# Tuning an antibody against a Leptotrichia LprI-domain protein

The starting design is an antibody Fv that sits across helices and adjoining loops of its target, a lysozyme inhibitor LprI N-terminal domain-containing protein from Leptotrichia. All structures and binding outcomes here are computed predictions, not measurements.

Target sequence: MKKMILLLGVILSCVTFAGYEQDVLKKMTPIERKLRAEADSEPLGIAVDILDKLDKSWKAEMNKIYNLYSKKVSESERKKLALEQKNVEKKVVNLDNERIESKGFGNGAIIEFLNDTTEIYKNRTLELAKRYDKLNKK

Starting design: VH: EVQLVQSGAEVKKPGSSVKVSCKASGYTFGRYFMSWVRQAPGQGLEWMGEIIIDNGKTYYAQKFQGRVTITADESTSTAYMELSSLRSEDTAVYYCARADPFYNLLEYWGQGTLVTVSS VL: NFMLTQPHSVSESPGKTVTISCTRSSGNIGDDSVQWYQQRPGSAPTTVIYRYRNRPSGVPDRFSGSIDSSSNSASLTISGLKTEDEADYYCQSDDDSLNSRVFGGGTKLTVL

Folding the sequences together gives this model.
Amino acid sequence: MKKMILLLGVILSCVTFAGYEQDVLKKMTPIERKLRAEADSEPLGIAVDILDKLDKSWKAEMNKIYNLYSKKVSESERKKLALEQKNVEKKVVNLDNERIESKGFGNGAIIEFLNDTTEIYKNRTLELAKRYDKLNKK
Amino acid sequence: EVQLVQSGAEVKKPGSSVKVSCKASGYTFGRYFMSWVRQAPGQGLEWMGEIIIDNGKTYYAQKFQGRVTITADESTSTAYMELSSLRSEDTAVYYCARADPFYNLLEYWGQGTLVTVSS
Amino acid sequence: NFMLTQPHSVSESPGKTVTISCTRSSGNIGDDSVQWYQQRPGSAPTTVIYRYRNRPSGVPDRFSGSIDSSSNSASLTISGLKTEDEADYYCQSDDDSLNSRVFGGGTKLTVL
Repeated sequence: MKKMILLLGVILSCVTFAGYEQDVLKKMTPIERKLRAEADSEPLGIAVDILDKLDKSWKAEMNKIYNLYSKKVSESERKKLALEQKNVEKKVVNLDNERIESKGFGNGAIIEFLNDTTEIYKNRTLELAKRYDKLNKK
Repeated sequence: EVQLVQSGAEVKKPGSSVKVSCKASGYTFGRYFMSWVRQAPGQGLEWMGEIIIDNGKTYYAQKFQGRVTITADESTSTAYMELSSLRSEDTAVYYCARADPFYNLLEYWGQGTLVTVSS
Repeated sequence: NFMLTQPHSVSESPGKTVTISCTRSSGNIGDDSVQWYQQRPGSAPTTVIYRYRNRPSGVPDRFSGSIDSSSNSASLTISGLKTEDEADYYCQSDDDSLNSRVFGGGTKLTVL
């Protein structure tokens, strides 16, 4: 009885609950860590290019999960989702306008902007991935 | 297709002013900046100033401060550069160039406007 | 404020490689991005490199850019030289403290 329970417990603890959120984190965490380490070792102007690549990668992941989730939800939820996505885009535009108005031409200001937009895209990706995974558990 | 088309060549007397136009097409005019760069005969490129089209804010090279005025008209998608108190050393080709505020590059250039200052 | 210094001229034979330097007189070359422009006689400049090492669409991959923090410089390298590469080349950066753009003096490339 004790050995059978332990064996079942080991089998159950070896079963991974794979989901979209876990898959995207497994893919992106080592990429982000590598790119941020590379950017830290480079002059600011080179770091901008590396961090722009990271920003575009998270944006692409966001668009990917947005499209997948949009296909699985009702039309009324899809309309709400489209409005949410428009508001995410508006946040990014507002940050860029603030940088331009404060005359943020220097590489430091561009890096600060990219870090902010990358965080927006990452958080939105993980939020949508979580919502997508909840649908698939039902 | 992005295009910047400048006004024609001008001959000016010392002490007068010149106003060069730059008509933009093929993109959202207010999304970018417009720089002005000049090149005297046989010489290099010299930045004069630029305008943030969206809000009208201007920046000028110290050498031209007080003599140069850069403006834009969004309704006609046209930028202007006026240089006053002209001297013979102001003889140059004057270029407008679209500045990308993120990539820090002058990606598209006008064809140039020759301004000759002679007595 | 700072200056960007380029060699006045360089020359090399077709098929060979040339490197044009752009040295910043004060501050760090890495703080403000460097662009490279090509200007053929009688024409407006065109961009061949932006942000130290990026090529715009349509620019051949034989054009490359680099940065060297130890010499406080950026460089344009053109490999496999062709006669159509004969032009003036300018580096450009930004002086954020003066809200100004700064051009190097230009380099005349002759392909012999």

Residues are numbered sequentially along each chain, without an antibody numbering scheme. Heavy-chain F33 rests on target I100 and F105, and heavy-chain F102 on target I110, F113 and L114. Light-chain R51 forms a salt bridge with target D49, lies against V48, and hydrogen-bonds to N107 and the G45 backbone.

## CDR-L2 and the surrounding loops

What does heavy-chain R31D with light-chain R51E do? The pair is predicted to weaken binding greatly. Heavy-chain R31 only grazes target D96, whereas light-chain R51 pairs with target D49, which a glutamate would plausibly repel. The variant cannot be placed reliably, so that remains an inference.

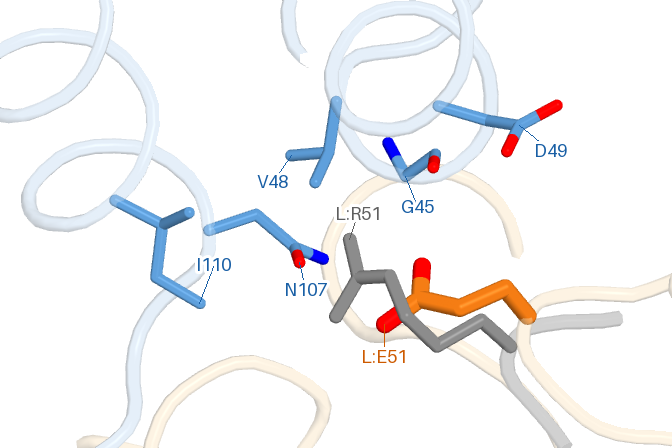
Light-chain R51E near target G45, V48, D49 and N107, with the old side chain gray, the new one orange and target residues blue. Here and below, any dashes link polar atoms that lie close in one sampled model; only those that persist from model to model count as bonds in the text.

How do the larger side chains of light-chain D32E/Y52W fare? Predicted binding is much weaker. D32 brushes target G106 and N107, while Y52 lies against target G45 and I46. Tryptophan may fit poorly so close to the helix, but the new contacts are uncertain.

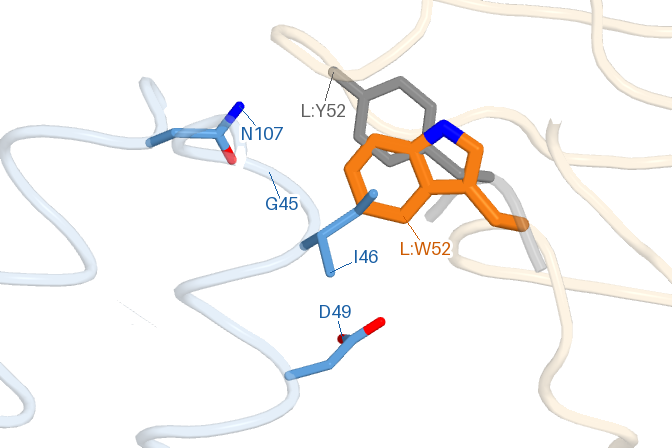
Light-chain Y52W beside target G45, I46, D49 and N107.

What follows from moving the CDR-H3 proline with heavy-chain P101Y/N104P? This trial is predicted to weaken binding sharply. The P101 backbone hydrogen-bonds to target R99, and N104 to the backbone of target F105. Proline restricts backbone geometry, so relocating it may reshape the loop, though no dependable structure shows this.

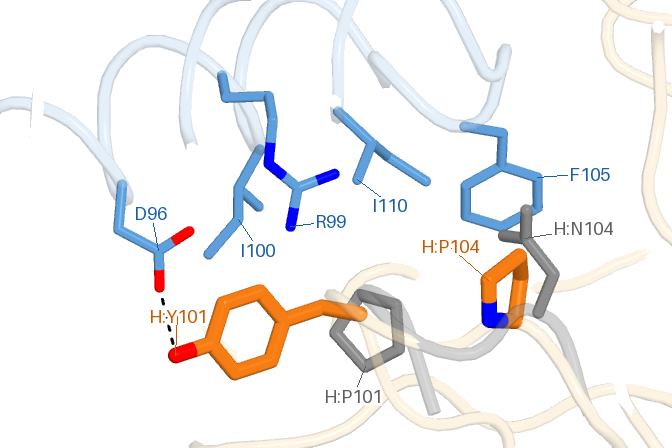
Heavy-chain P101Y/N104P near target R99, I100 and F105.

What if light-chain R51Y/Y52H puts rings at both positions? Binding is predicted to weaken. Tyrosine cannot reproduce the salt bridge to target D49, and histidine offers less surface to target G45 and I46. Either could matter, and the variant's placement is unresolved.

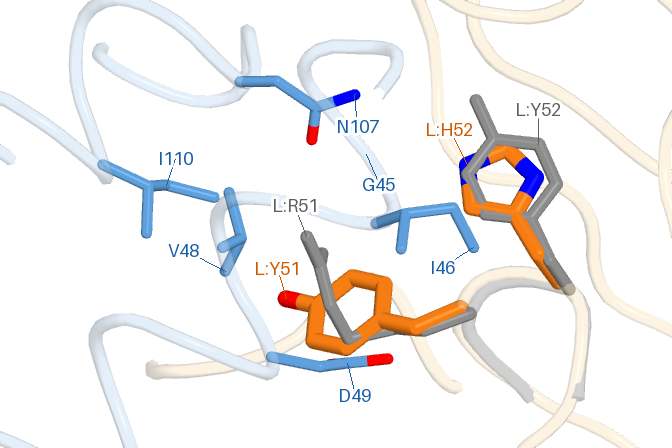
Light-chain R51Y/Y52H laid onto the earlier design's pose, near target G45, I46, D49 and N107.

And if those positions become small and polar, with light-chain R51N/Y52S? The prediction is far weaker binding. The charge facing target D49 and the ring covering target G45 and I46 disappear together. That double loss is a plausible cause, although the new interface cannot be modelled with confidence.

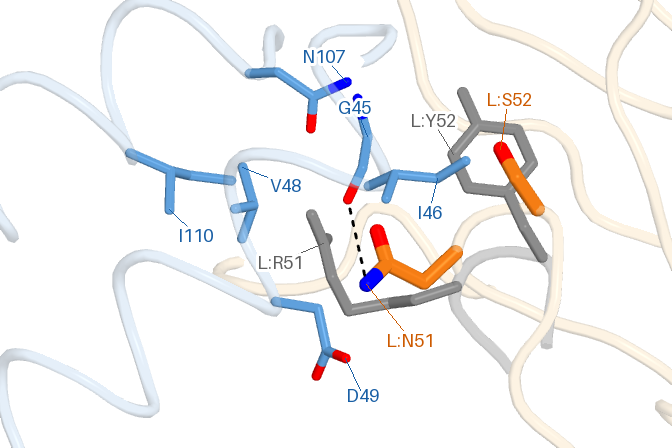
Light-chain R51N/Y52S beside target G45, I46, D49 and N107.

## The rim of the interface

What does lysine bring in heavy-chain R31K with light-chain D96K? Predicted binding is about unchanged, and the start remains the best design so far. Heavy-chain K31 loses a faint contact with target D96. Light-chain D96 skims target K103, F105 and G106, while K96 skims only G106. Elsewhere, heavy-chain Y103 gains a hydrogen bond to target D52. The mutated residues may be too peripheral to matter much.

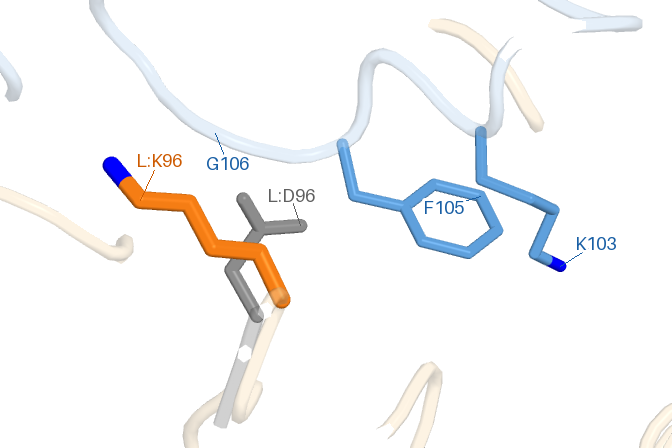
Light-chain D96K near target K103, F105 and G106.

## Around target G45 and N107

How does the design respond to light-chain G30T/R53G? The mutations are predicted to weaken binding severely. The G30 backbone hydrogen-bonds to target G45 and N107, and R53 leans on target I46. Branched threonine might disturb those bonds, while glycine leaves no side chain to cover I46. Where the variant sits is unclear.

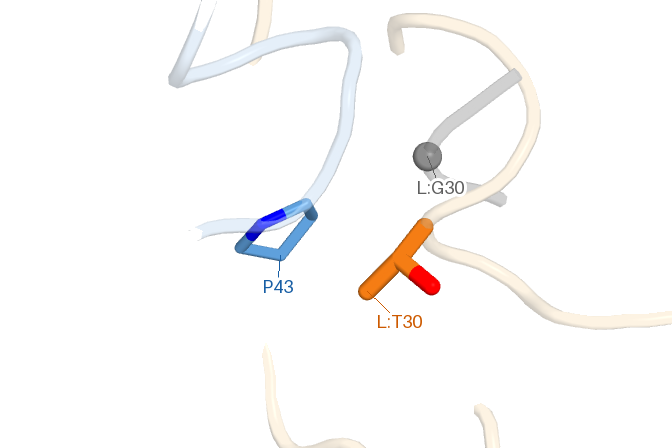
Light-chain G30T beside target P43.

What about the hydrophobic pair of heavy-chain N104V and light-chain R53I? Predicted binding falls steeply. Valine cannot make the side-chain hydrogen bond to the target F105 backbone, and isoleucine may meet target I46 less easily than flexible arginine. Without a trustworthy placement, both explanations are tentative.

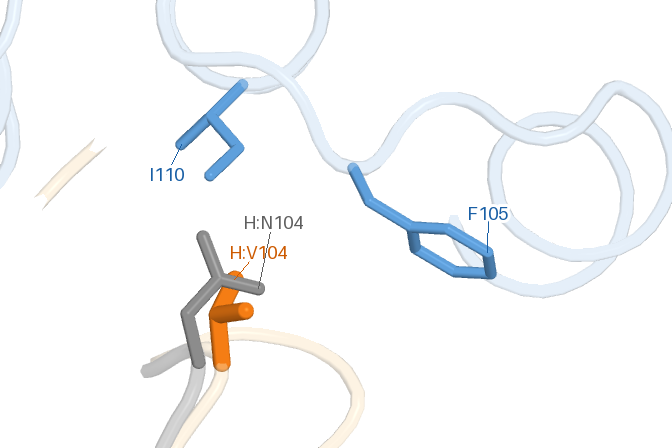
Heavy-chain N104V near target F105 and I110.

Where does light-chain D32H/R51W lead? It is predicted to weaken binding greatly. D32 has little contact to lose, so suspicion falls on bulky tryptophan replacing R51 and its polar links to target G45, D49 and N107. The trial neither separates the mutations nor yields reliable new contacts.

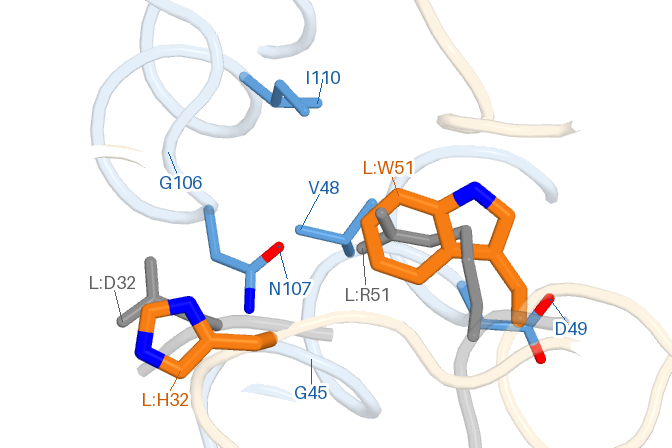
Light-chain D32H/R51W near target G45, D49, G106 and N107.

What is the effect of light-chain S33I/Y52R? Much weaker binding is predicted. Isoleucine removes the hydroxyl that bonds to target N107, and arginine replaces the ring against target G45 and I46. Both losses could contribute, though the resulting arrangement is uncertain.

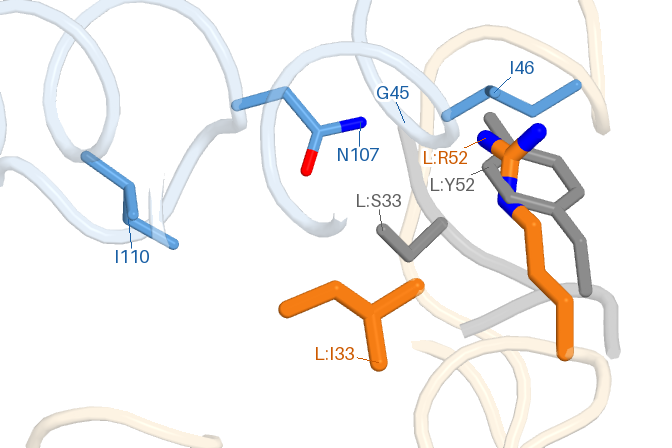
Light-chain S33I/Y52R beside target G45, I46, N107 and I110.

How does heavy-chain N104D with light-chain G30A compare? This pair is predicted to weaken binding. Aspartate cannot donate a hydrogen bond to the target F105 backbone as asparagine can. Alanine adds a methyl group where the binder backbone meets target G45, with no polar group to compensate. The pose is too doubtful to confirm either explanation.

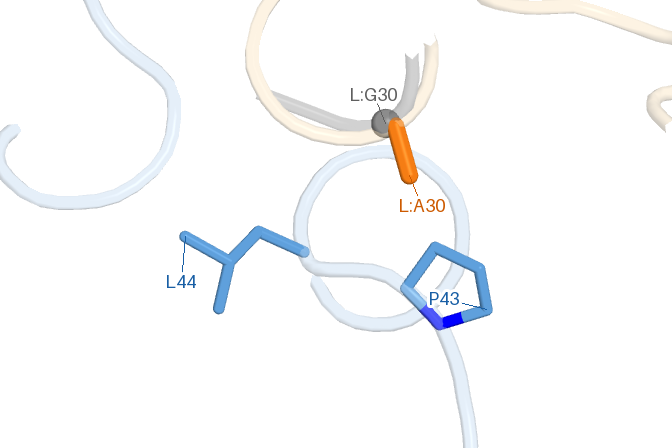
Light-chain G30A laid onto the earlier design's pose, near target P43 and L44.

## CDR-L1 and CDR-L3

What happens with light-chain G30D/D96S? It is predicted to strengthen binding and becomes the best design so far. D30 gives up glycine's backbone-to-backbone bond with target G45, keeps the bond to N107, and settles against P43. S96 still grazes target F105 and G106 but no longer K103.

Position 30 can evidently hold a side chain. Aspartate may suit the start of this target helix, where backbone NH groups are typically exposed, better than threonine or alanine does. Neither mutation is tested alone, however.

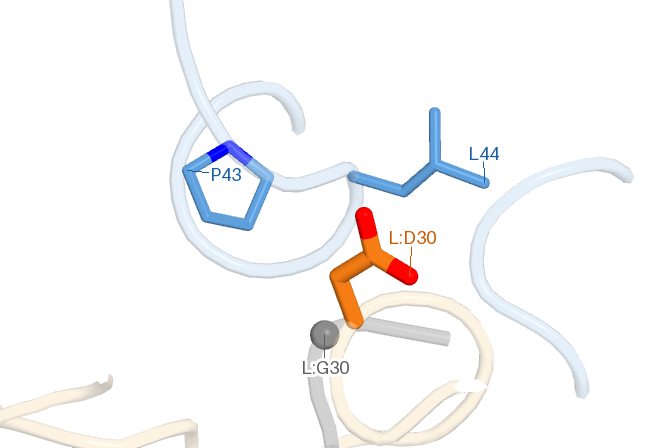
Light-chain G30D beside target P43 and L44.

With that pair carried forward, what does light-chain D32N/N99K do? Binding is predicted to strengthen again, making this the best design so far. N32 lightly touches target F105 as well as G106 and N107. N99 rests on target K103, whereas K99 only brushes target E101 and S102. The contacts do not explain the gain, although lysine may prefer the acidic E101 as a neighbour.

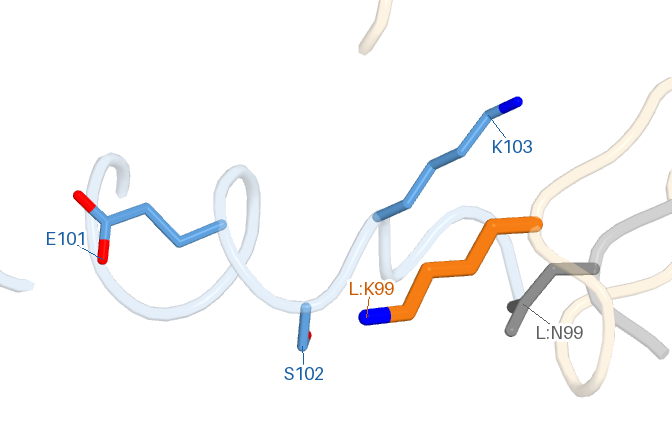
Light-chain N99K near target E101, S102 and K103.

## CDR-H3 and CDR-L2

On this background, what comes of heavy-chain N104F with light-chain R51N? Predicted binding stays about level, so neither is kept. Heavy-chain N104 by now lies against target F105, as does F104. Light-chain N51 hydrogen-bonds to target D49 and the G45 backbone, but loses the salt bridge and the V48 and N107 contacts.

Meanwhile, heavy-chain P101 gains a backbone hydrogen bond to target R99, heavy-chain Y103 bonds to target D49, and heavy-chain F102 trades target F113 for V48. These adjustments may offset the losses. The earlier R51N trial had a different partner mutation and background, so the need for arginine appears to depend on context.

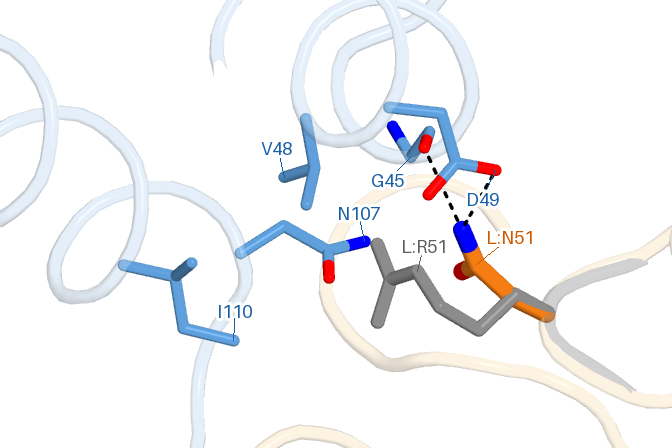
Light-chain R51N near target G45, V48, D49 and N107.

## The whole interface

The best design overall carries light-chain G30D/D32N/D96S/N99K. It is predicted to bind far more strongly than the start, with moderate confidence in the modelled interface.

Final design: VH: EVQLVQSGAEVKKPGSSVKVSCKASGYTFGRYFMSWVRQAPGQGLEWMGEIIIDNGKTYYAQKFQGRVTITADESTSTAYMELSSLRSEDTAVYYCARADPFYNLLEYWGQGTLVTVSS VL: NFMLTQPHSVSESPGKTVTISCTRSSGNIDDNSVQWYQQRPGSAPTTVIYRYRNRPSGVPDRFSGSIDSSSNSASLTISGLKTEDEADYYCQSDDSSLKSRVFGGGTKLTVL

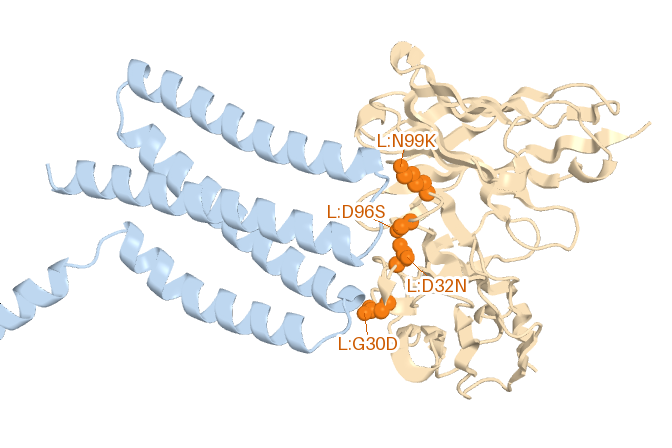
The final complex, with the target pale blue, the binder pale orange and side chains that differ from the start as orange spheres.

The predictions favor aromatic cover for the target's hydrophobic patch, with heavy-chain F33 on target I100 and F105 and heavy-chain F102 on target I110, F113 and L114, although no trial varies either residue.

They also favor polar partners for target D49, N107 and the backbone around G45. Light-chain R51 reaches all of these. In the final model, light-chain D30 hydrogen-bonds to the backbone of target L44 and G45, light-chain Y52 to target N107, and light-chain N54 to target D49. At the rim, the favored combination has neutral polar residues at light-chain 32 and 96 and lysine at 99.

Because mutations come in pairs, the cautions are provisional. The predictions disfavor acidic or aromatic residues at light-chain 51, threonine or alanine at light-chain 30, and the tested replacements of light-chain S33, Y52 and R53. In CDR-H3, they favor keeping heavy-chain P101, with asparagine or phenylalanine at 104 rather than proline, valine or aspartate.